Much of this site on an M67 family peptidase from Paenibacillus is greasy: Pro67, Trp70, Ile71, Phe75, Leu103 and Met107 lie among polar and charged neighbors. A binder has to cover that surface while accommodating the polar groups around it. Our candidate is a helical minibinder of 74 residues. Every structure and effect here is computed, with nothing measured in a lab.

The target sequence: MHLQSKQQCVITPETRRLLVTHLYRVFPEEGCGALLGSRTEDGWIIDHFQPIRNTASNPQHKFTLDPTGWITSSFNPRLLGIFHTHPTSSPEPSAEDLLQLQLFGEMVPLYLIASRTTIDGEPDAQIGAYTVHRQPNGLFTLEPLTLA

The starting binder: DILKEFEKAYKELLKVKAENFTDELKEIFKKRLIALVKKYEENKKDMTEEEKDRFYVIANAYLAYLKALIKANQ

A model of the two together, with the target as the first chain:
């Protein structure tokens, strides 16, 4: 439990719909992009999603943020996080996700993963949210964060 | 050779310390990164997958260092 265990992440309903839409639009490939918004006293509000093309050579199993889109997003002062999808697995970070996190963990406090699910017979998403932490040895790790 | 050019640019950025970082240097290194990414986009069809992966690694390392300098001067 971190000192900031009371922090929460809010995704606006409009933005959540965009995340779910992107998940299904690019299936069976991993989708990805940037999450924008603002820091609040109680955590973060994600109010915008910027899709970024996945340019990985094996995009059903890996994501690579298209460099033009990613670098542009990284200079946006409202950047809060990275989003990607797991087409066939739970929204928990894989070993590959953690390895790739080492490349961009300095840039974002938030990391979100979406997997397909069905709610009341309708296509929807299960979303895992995580905070990015730099450890004393320099490695970045993810800690579960409450989605409100 | 885009990779050698990028590696040189990254080595030059690494010479900059937080105590010497200015808004002018910030803009120089931002523009240099953007220009290198544009050159990458123009040449990527002629690059191997290994070369594209290497570009991605260098680009993120450059970006991470630059963002750390920016944070240290806020």
């Amino acid at each position: 439990m971190h000192l900031q265990s009371k922090q929460q992440c809010v995704i606006t309903p409009e933005t959540r719909r965009l995340l779910v839409t992107h998940l299904y639009r690019v299936f069976p490939e991993e989708g990805c992009g940037a999450l924008l918004g603002s820091r609040t006293e109680d955590g973060w509000i994600i109010d915008h999603f910027q899709p970024i093309r996945n340019t990985a050579s094996n995009p059903q199993h890996k994501f690579t943020l298209d460099p033009t889109g990613w670098i542009t997003s990284s200079f946006n002062p409202r950047l809060l996080g990275i989003f990607h999808t797991h087409p066939t697995s739970s929204p928990e970070p894989s070993a590959e996700d953690l390895l790739q996190l080492q490349l961009f963990g300095e840039m974002v406090p938030l990391y979100l993963i979406a997997s397909r699910t069905t709610i009341d017979g309708e296509p929807d998403a299960q979303i895992g949210a995580y905070t990015v932490h730099r450890q004393p040895n320099g490695l970045f790790t993810l800690e579960p964060l409450t989605l409100a | 050779d885009i990779l050698k050019e990028f590696e040189k640019a990254y080595k030059e950025l690494l010479k900059v310390k937080a105590e010497n970082f200015t808004d002018e240097l910030k803009e120089i290194f931002k523009k240099r990164l953007i220009a290198l990414v544009k050159k990458y986009e123009e040449n990527k069809k002629d690059m191997t997958e290994e070369e594209k992966d290497r570009f991605y690694v260098i680009a993120n390392a450059y970006l991470a260092y630059l963002k750390a300098l920016i944070k240290a001067n806020q």

## Phenylalanine at 34

Binder residue Ile34, in helix 2, has no steady contact with the target. Would an Ile34→Phe variant beat the starting design?

Most likely, yes: predicted binding improves. The ring rests against the target's Ile71, Thr72 and Phe75, apparently reaching surface that isoleucine leaves uncovered. Phe34 is carried forward.

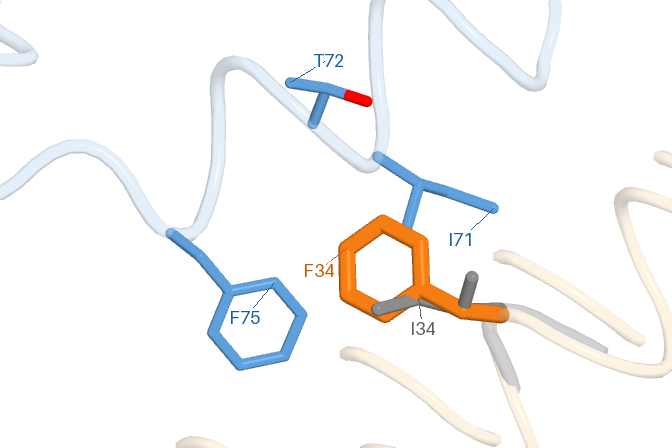
Ile34→Phe beside Ile71, Thr72 and Phe75, with the old side chain gray, the new one orange and target residues blue. Only one of the repeated predictions is pictured each time, with dashes for its possible hydrogen bonds; the text goes by what most predictions agree on, which may be fewer bonds.

## Aspartate at 34

The binder's Phe34 now covers those three target residues. Should Phe34→Asp be avoided?

Yes, predicted binding drops sharply. Aspartate only grazes Ile71, and the binder's Leu33 loses the target's Phe75. A short, charged side chain is probably a poor cover for this greasy patch.

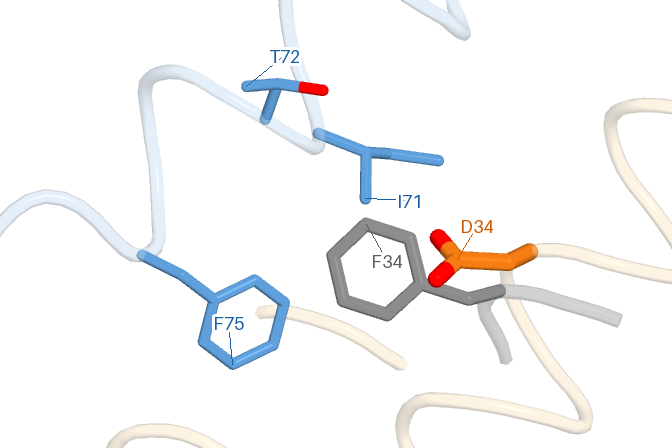
Phe34→Asp with the target's Ile71, Thr72 and Phe75.

## Positions 38 and 41

In binder helix 2, Lys38 makes no steady target contact, while Glu41 hydrogen-bonds to the target's Thr68 and sits near its similarly charged Asp66. Does Lys38→Asp/Glu41→Asn help or harm?

It helps, in the prediction, and both substitutions stay. Asp38 has no steady contact either, while Asn41 keeps the hydrogen bond without the negative charge. Relief of repulsion is plausible, but neither change is tested alone.

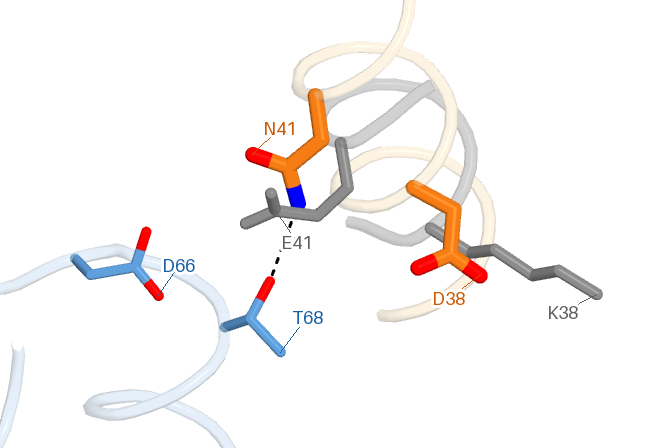
Lys38→Asp/Glu41→Asn with the target's Asp66 and Thr68.

## Tyrosine at 60

Asn60, in binder helix 3, hydrogen-bonds to the target's Trp70 and touches Leu103. How does binding shift, if at all, with Asn60→Tyr?

It is predicted to shift far downward. Tyrosine meets Trp70, Leu103 and Phe104 and bonds to the backbone of Leu65, but the hydrogen bond to Trp70 is gone. The added contacts seem not to repay that loss.

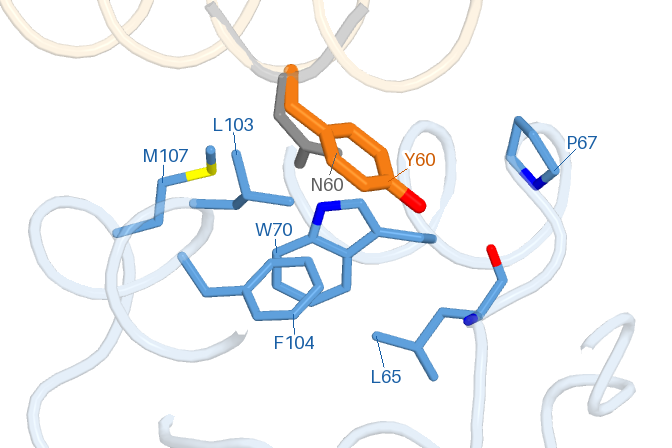
Asn60→Tyr among target residues including Leu65, Trp70, Leu103 and Phe104.

## Methionine at 59

Next door on the binder, Ala59 has no steady target contact. Which direction does binding move with Ala59→Met?

Upward, by a large predicted margin. Methionine reaches the target's Pro67 and Ile71, and its flexible, nonpolar chain probably fills space that alanine leaves empty. Met59 joins the best design so far.

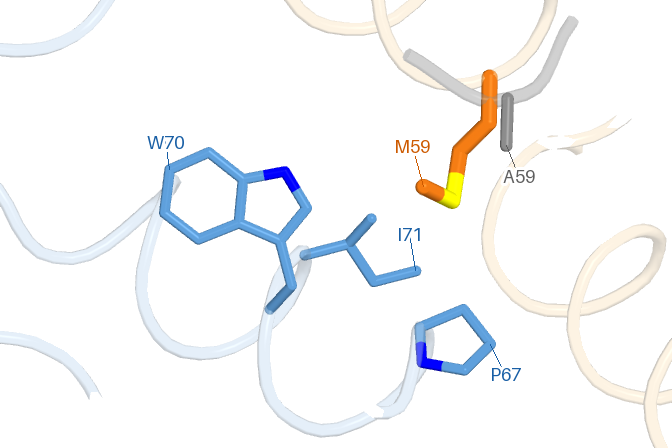
Ala59→Met with the target's Pro67, Trp70 and Ile71.

## Tryptophan at 59

The binder's Met59 now lies against Pro67 and Ile71 of the target. If Met59→Trp were built, would it beat the best design so far?

Probably not; it is predicted to fall far short. Tryptophan keeps both contacts and adds Trp70, while the binder's Phe34 loses Thr72. The rigid double ring may be too bulky to let its neighbors settle.

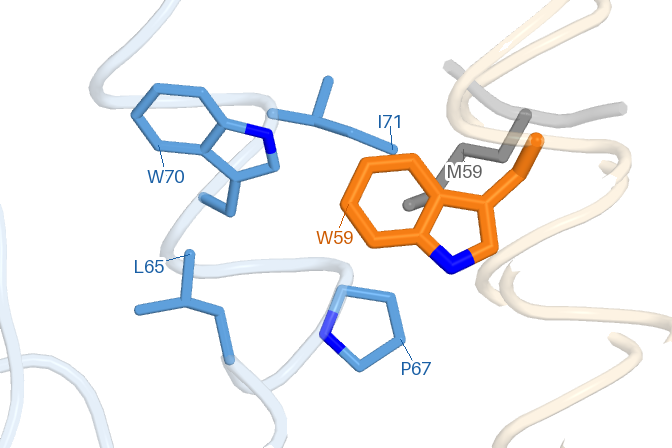
Met59→Trp with the target's Leu65, Pro67, Trp70 and Ile71.

## Phenylalanine at 56

Tyr56, in binder helix 3, touches the target's Thr64 and Pro67 and hydrogen-bonds to the backbone of Leu65. Is Tyr56→Phe one to avoid?

Not necessarily; it is predicted to be neutral. The ring keeps both packing partners, so the lost hydroxyl and its bond seem to contribute little. Tyr56 stays.

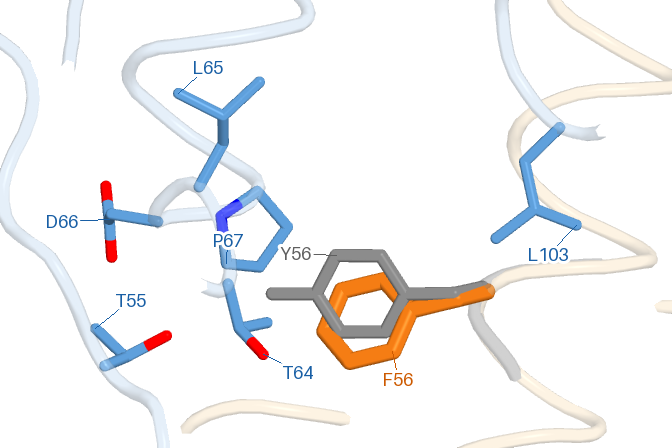
Tyr56→Phe near target residues including Thr64, Leu65 and Pro67.

## Phenylalanine at 60

In the best design so far, Asn60 bonds to the target's Trp70 and touches both Leu103 and Met107. Put plainly, does Asn60→Phe help or harm?

It harms predicted binding. The ring contacts all three residues plus Phe104, but cannot accept the hydrogen bond. As with tyrosine, broader contact appears to be a poor trade.

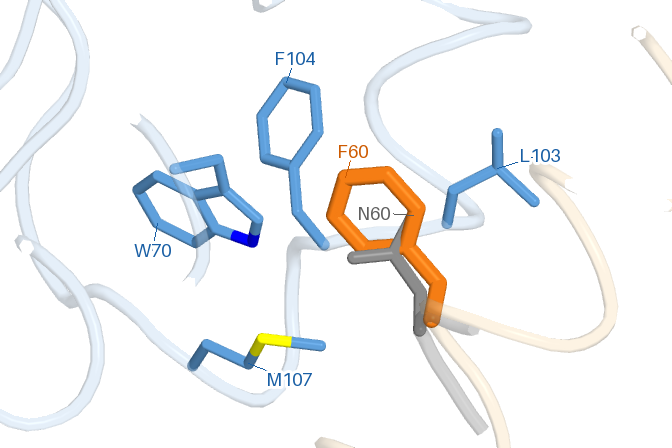
Asn60→Phe with the target's Trp70, Leu103, Phe104 and Met107.

## Positions 34 and 60

The binder's Phe34 covers the target's Ile71, Thr72 and Phe75, while Asn60 holds its bond to Trp70. How does binding respond to Phe34→Ile/Asn60→Trp?

The prediction shifts downward. Ile34 reaches only Phe75. Trp60 spreads from Leu65 to Met107 without the hydrogen bond, and the binder's Met59 loses Ile71. Undoing the earlier gain at 34 probably contributes, though the two effects cannot be separated here.

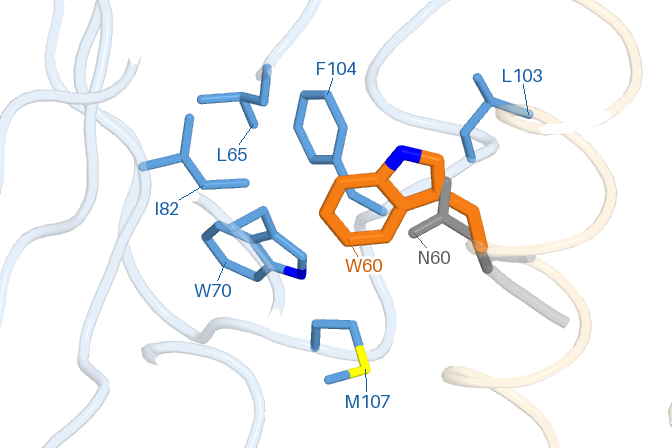
Asn60→Trp, one of the two substitutions, among target residues including Leu65, Trp70, Phe104 and Met107.

## Asparagine at 56

The binder's Tyr56 offers a ring to the target's Thr64 and Pro67, and a hydroxyl to Leu65. Which way does binding move with Tyr56→Asn?

Nowhere; the prediction stays about flat. Asparagine merely brushes Thr64 and Leu103, suggesting that even the ring is dispensable. With nothing gained, Tyr56 remains.

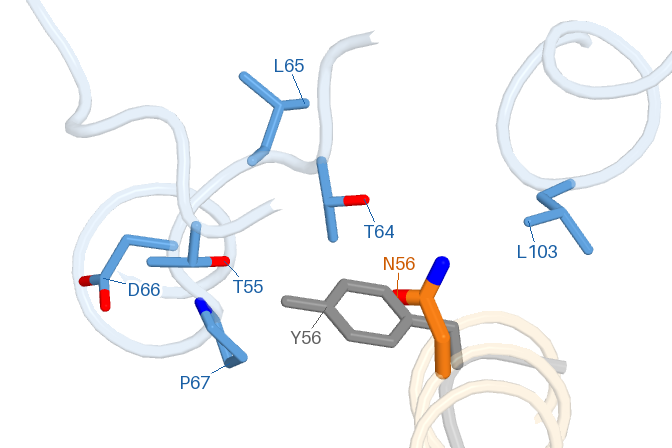
Tyr56→Asn near target residues including Thr64, Leu65, Pro67 and Leu103.

## Leucine at 60

Leucine is close in size to the binder's Asn60, which contacts the target's Trp70, Leu103 and Met107. Would Asn60→Leu outdo the best design so far?

Probably not; predicted binding is weaker. Leucine touches Leu103, Phe104 and Met107 but leaves Trp70. Bulk alone therefore seems unlikely to explain the results at 60, where every replacement gives up the same hydrogen bond.

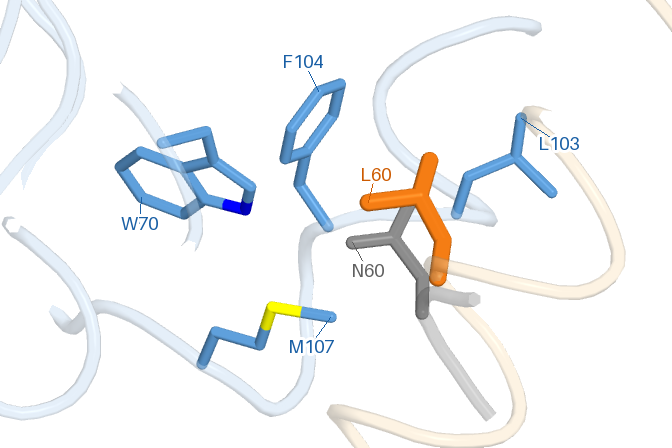
Asn60→Leu with the target's Trp70, Leu103, Phe104 and Met107.

## Positions 34 and 44

Phe34 rests on the target's Ile71, Thr72 and Phe75, and Lys44, in a binder loop, sits near the target's positive Arg53. Should a designer steer clear of Phe34→Gln/Lys44→Leu?

Yes, modelled binding falls steeply. Glutamine only skims Thr68 and Ile71, and Leu44 makes no steady contact. Losing the ring is the likely cause, given the aspartate result, but any effect of removing the lysine's charge is hidden in the pair.

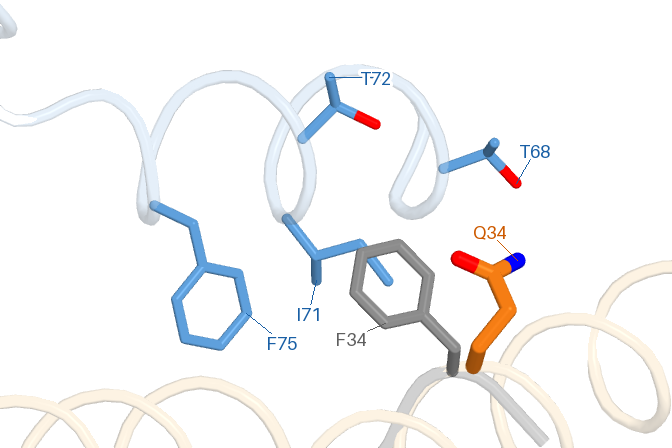
Phe34→Gln, one of the two substitutions, with the target's Thr68, Ile71, Thr72 and Phe75.

## Proline at 49

Glu49, in binder helix 3, hydrogen-bonds to Ser57 in a target loop. Is Glu49→Pro a help or a harm?

Neither, really, in the prediction. Proline makes no steady contact, so this peripheral bond seems to be worth little, perhaps because water can replace it. Glu49 is kept.

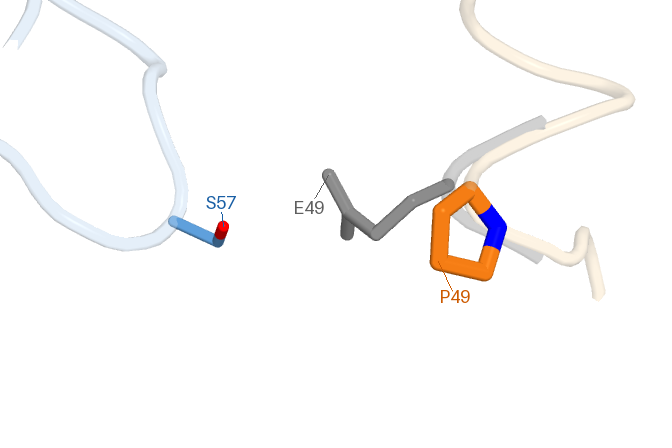
Glu49→Pro with the target's Ser57.

## Tyrosine at 59

The binder's Met59 spans the target's Pro67 and Ile71. What shift, if any, comes with Met59→Tyr?

Predicted binding goes down. Like tryptophan, tyrosine adds contact with Trp70, and this time the binder's Tyr56 loses its bond to Leu65. That bond looked dispensable earlier, so an awkward fit for a stiff ring is the likelier explanation.

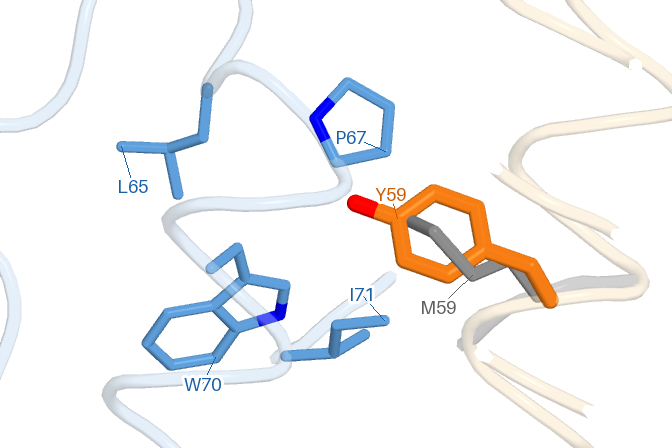
Met59→Tyr with the target's Leu65, Pro67, Trp70 and Ile71.

## Positions 33 and 60

Leu33, in binder helix 2, touches the target's Ile71 and Phe75, and Asn60 bonds to Trp70. Where does binding go with Leu33→Val/Asn60→Trp?

Downward, as modelled. Valine keeps both of leucine's partners, whereas tryptophan again trades the hydrogen bond for wider packing, and the binder's Met59 again loses Ile71. Suspicion falls on Trp60, though neither substitution is tested alone.

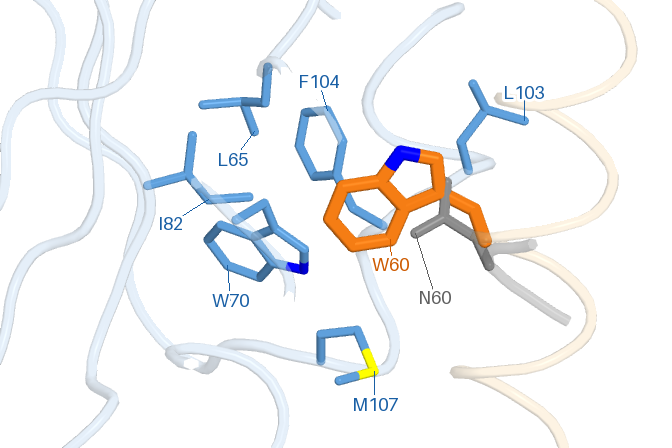
Asn60→Trp, one of the two substitutions, among target residues including Trp70, Leu103, Phe104 and Met107.

## Methionine at 66

Leu66, in binder helix 3, leans on the target's Phe75. Assuming Leu66→Met were built, would it beat the best design so far?

Probably not; the two are predicted to be about even. Methionine keeps the Phe75 contact, and the binder's Lys67 swaps its backbone partner from Ser74 to Glu106 and Met107. Either nonpolar side chain seems adequate, and Leu66 stays.

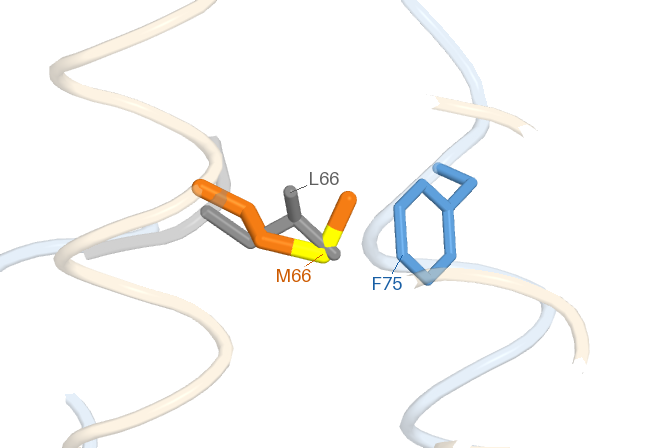
Leu66→Met with the target's Phe75.

## What this target wants

The best design overall carries Ile34→Phe/Lys38→Asp/Glu41→Asn/Ala59→Met. It is predicted to bind far better than the start, with a confidently modelled interface.

Its sequence: DILKEFEKAYKELLKVKAENFTDELKEIFKKRLFALVDKYNENKKDMTEEEKDRFYVIMNAYLAYLKALIKANQ

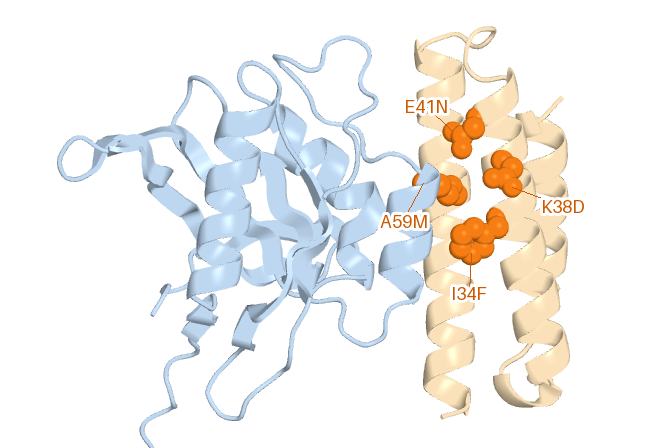
The final complex, with the target pale blue, the binder pale orange and side chains that differ from the start as orange spheres.

The predictions favor nonpolar cover along the target helix from Pro67 to Phe75. That means phenylalanine at binder position 34, over Ile71, Thr72 and Phe75, and flexible methionine at 59, over Pro67 and Ile71. The binder's Leu33, Val37 and Leu63 extend this surface, although their individual contributions are not isolated.

They also favor two small amides on the binder: Asn60, bonded to the target's Trp70, and, less certainly, Asn41, bonded to Thr68 without placing a negative charge beside Asp66. Binder positions 49, 56 and 66 tolerate the substitutions tried.

The choices they disfavor are polar or charged side chains at 34, aromatic rings at 59, and hydrophobic replacements for Asn60. At 59 and 60, touching more of the target does not by itself improve predicted binding; shape and the hydrogen bond to Trp70 appear to matter more.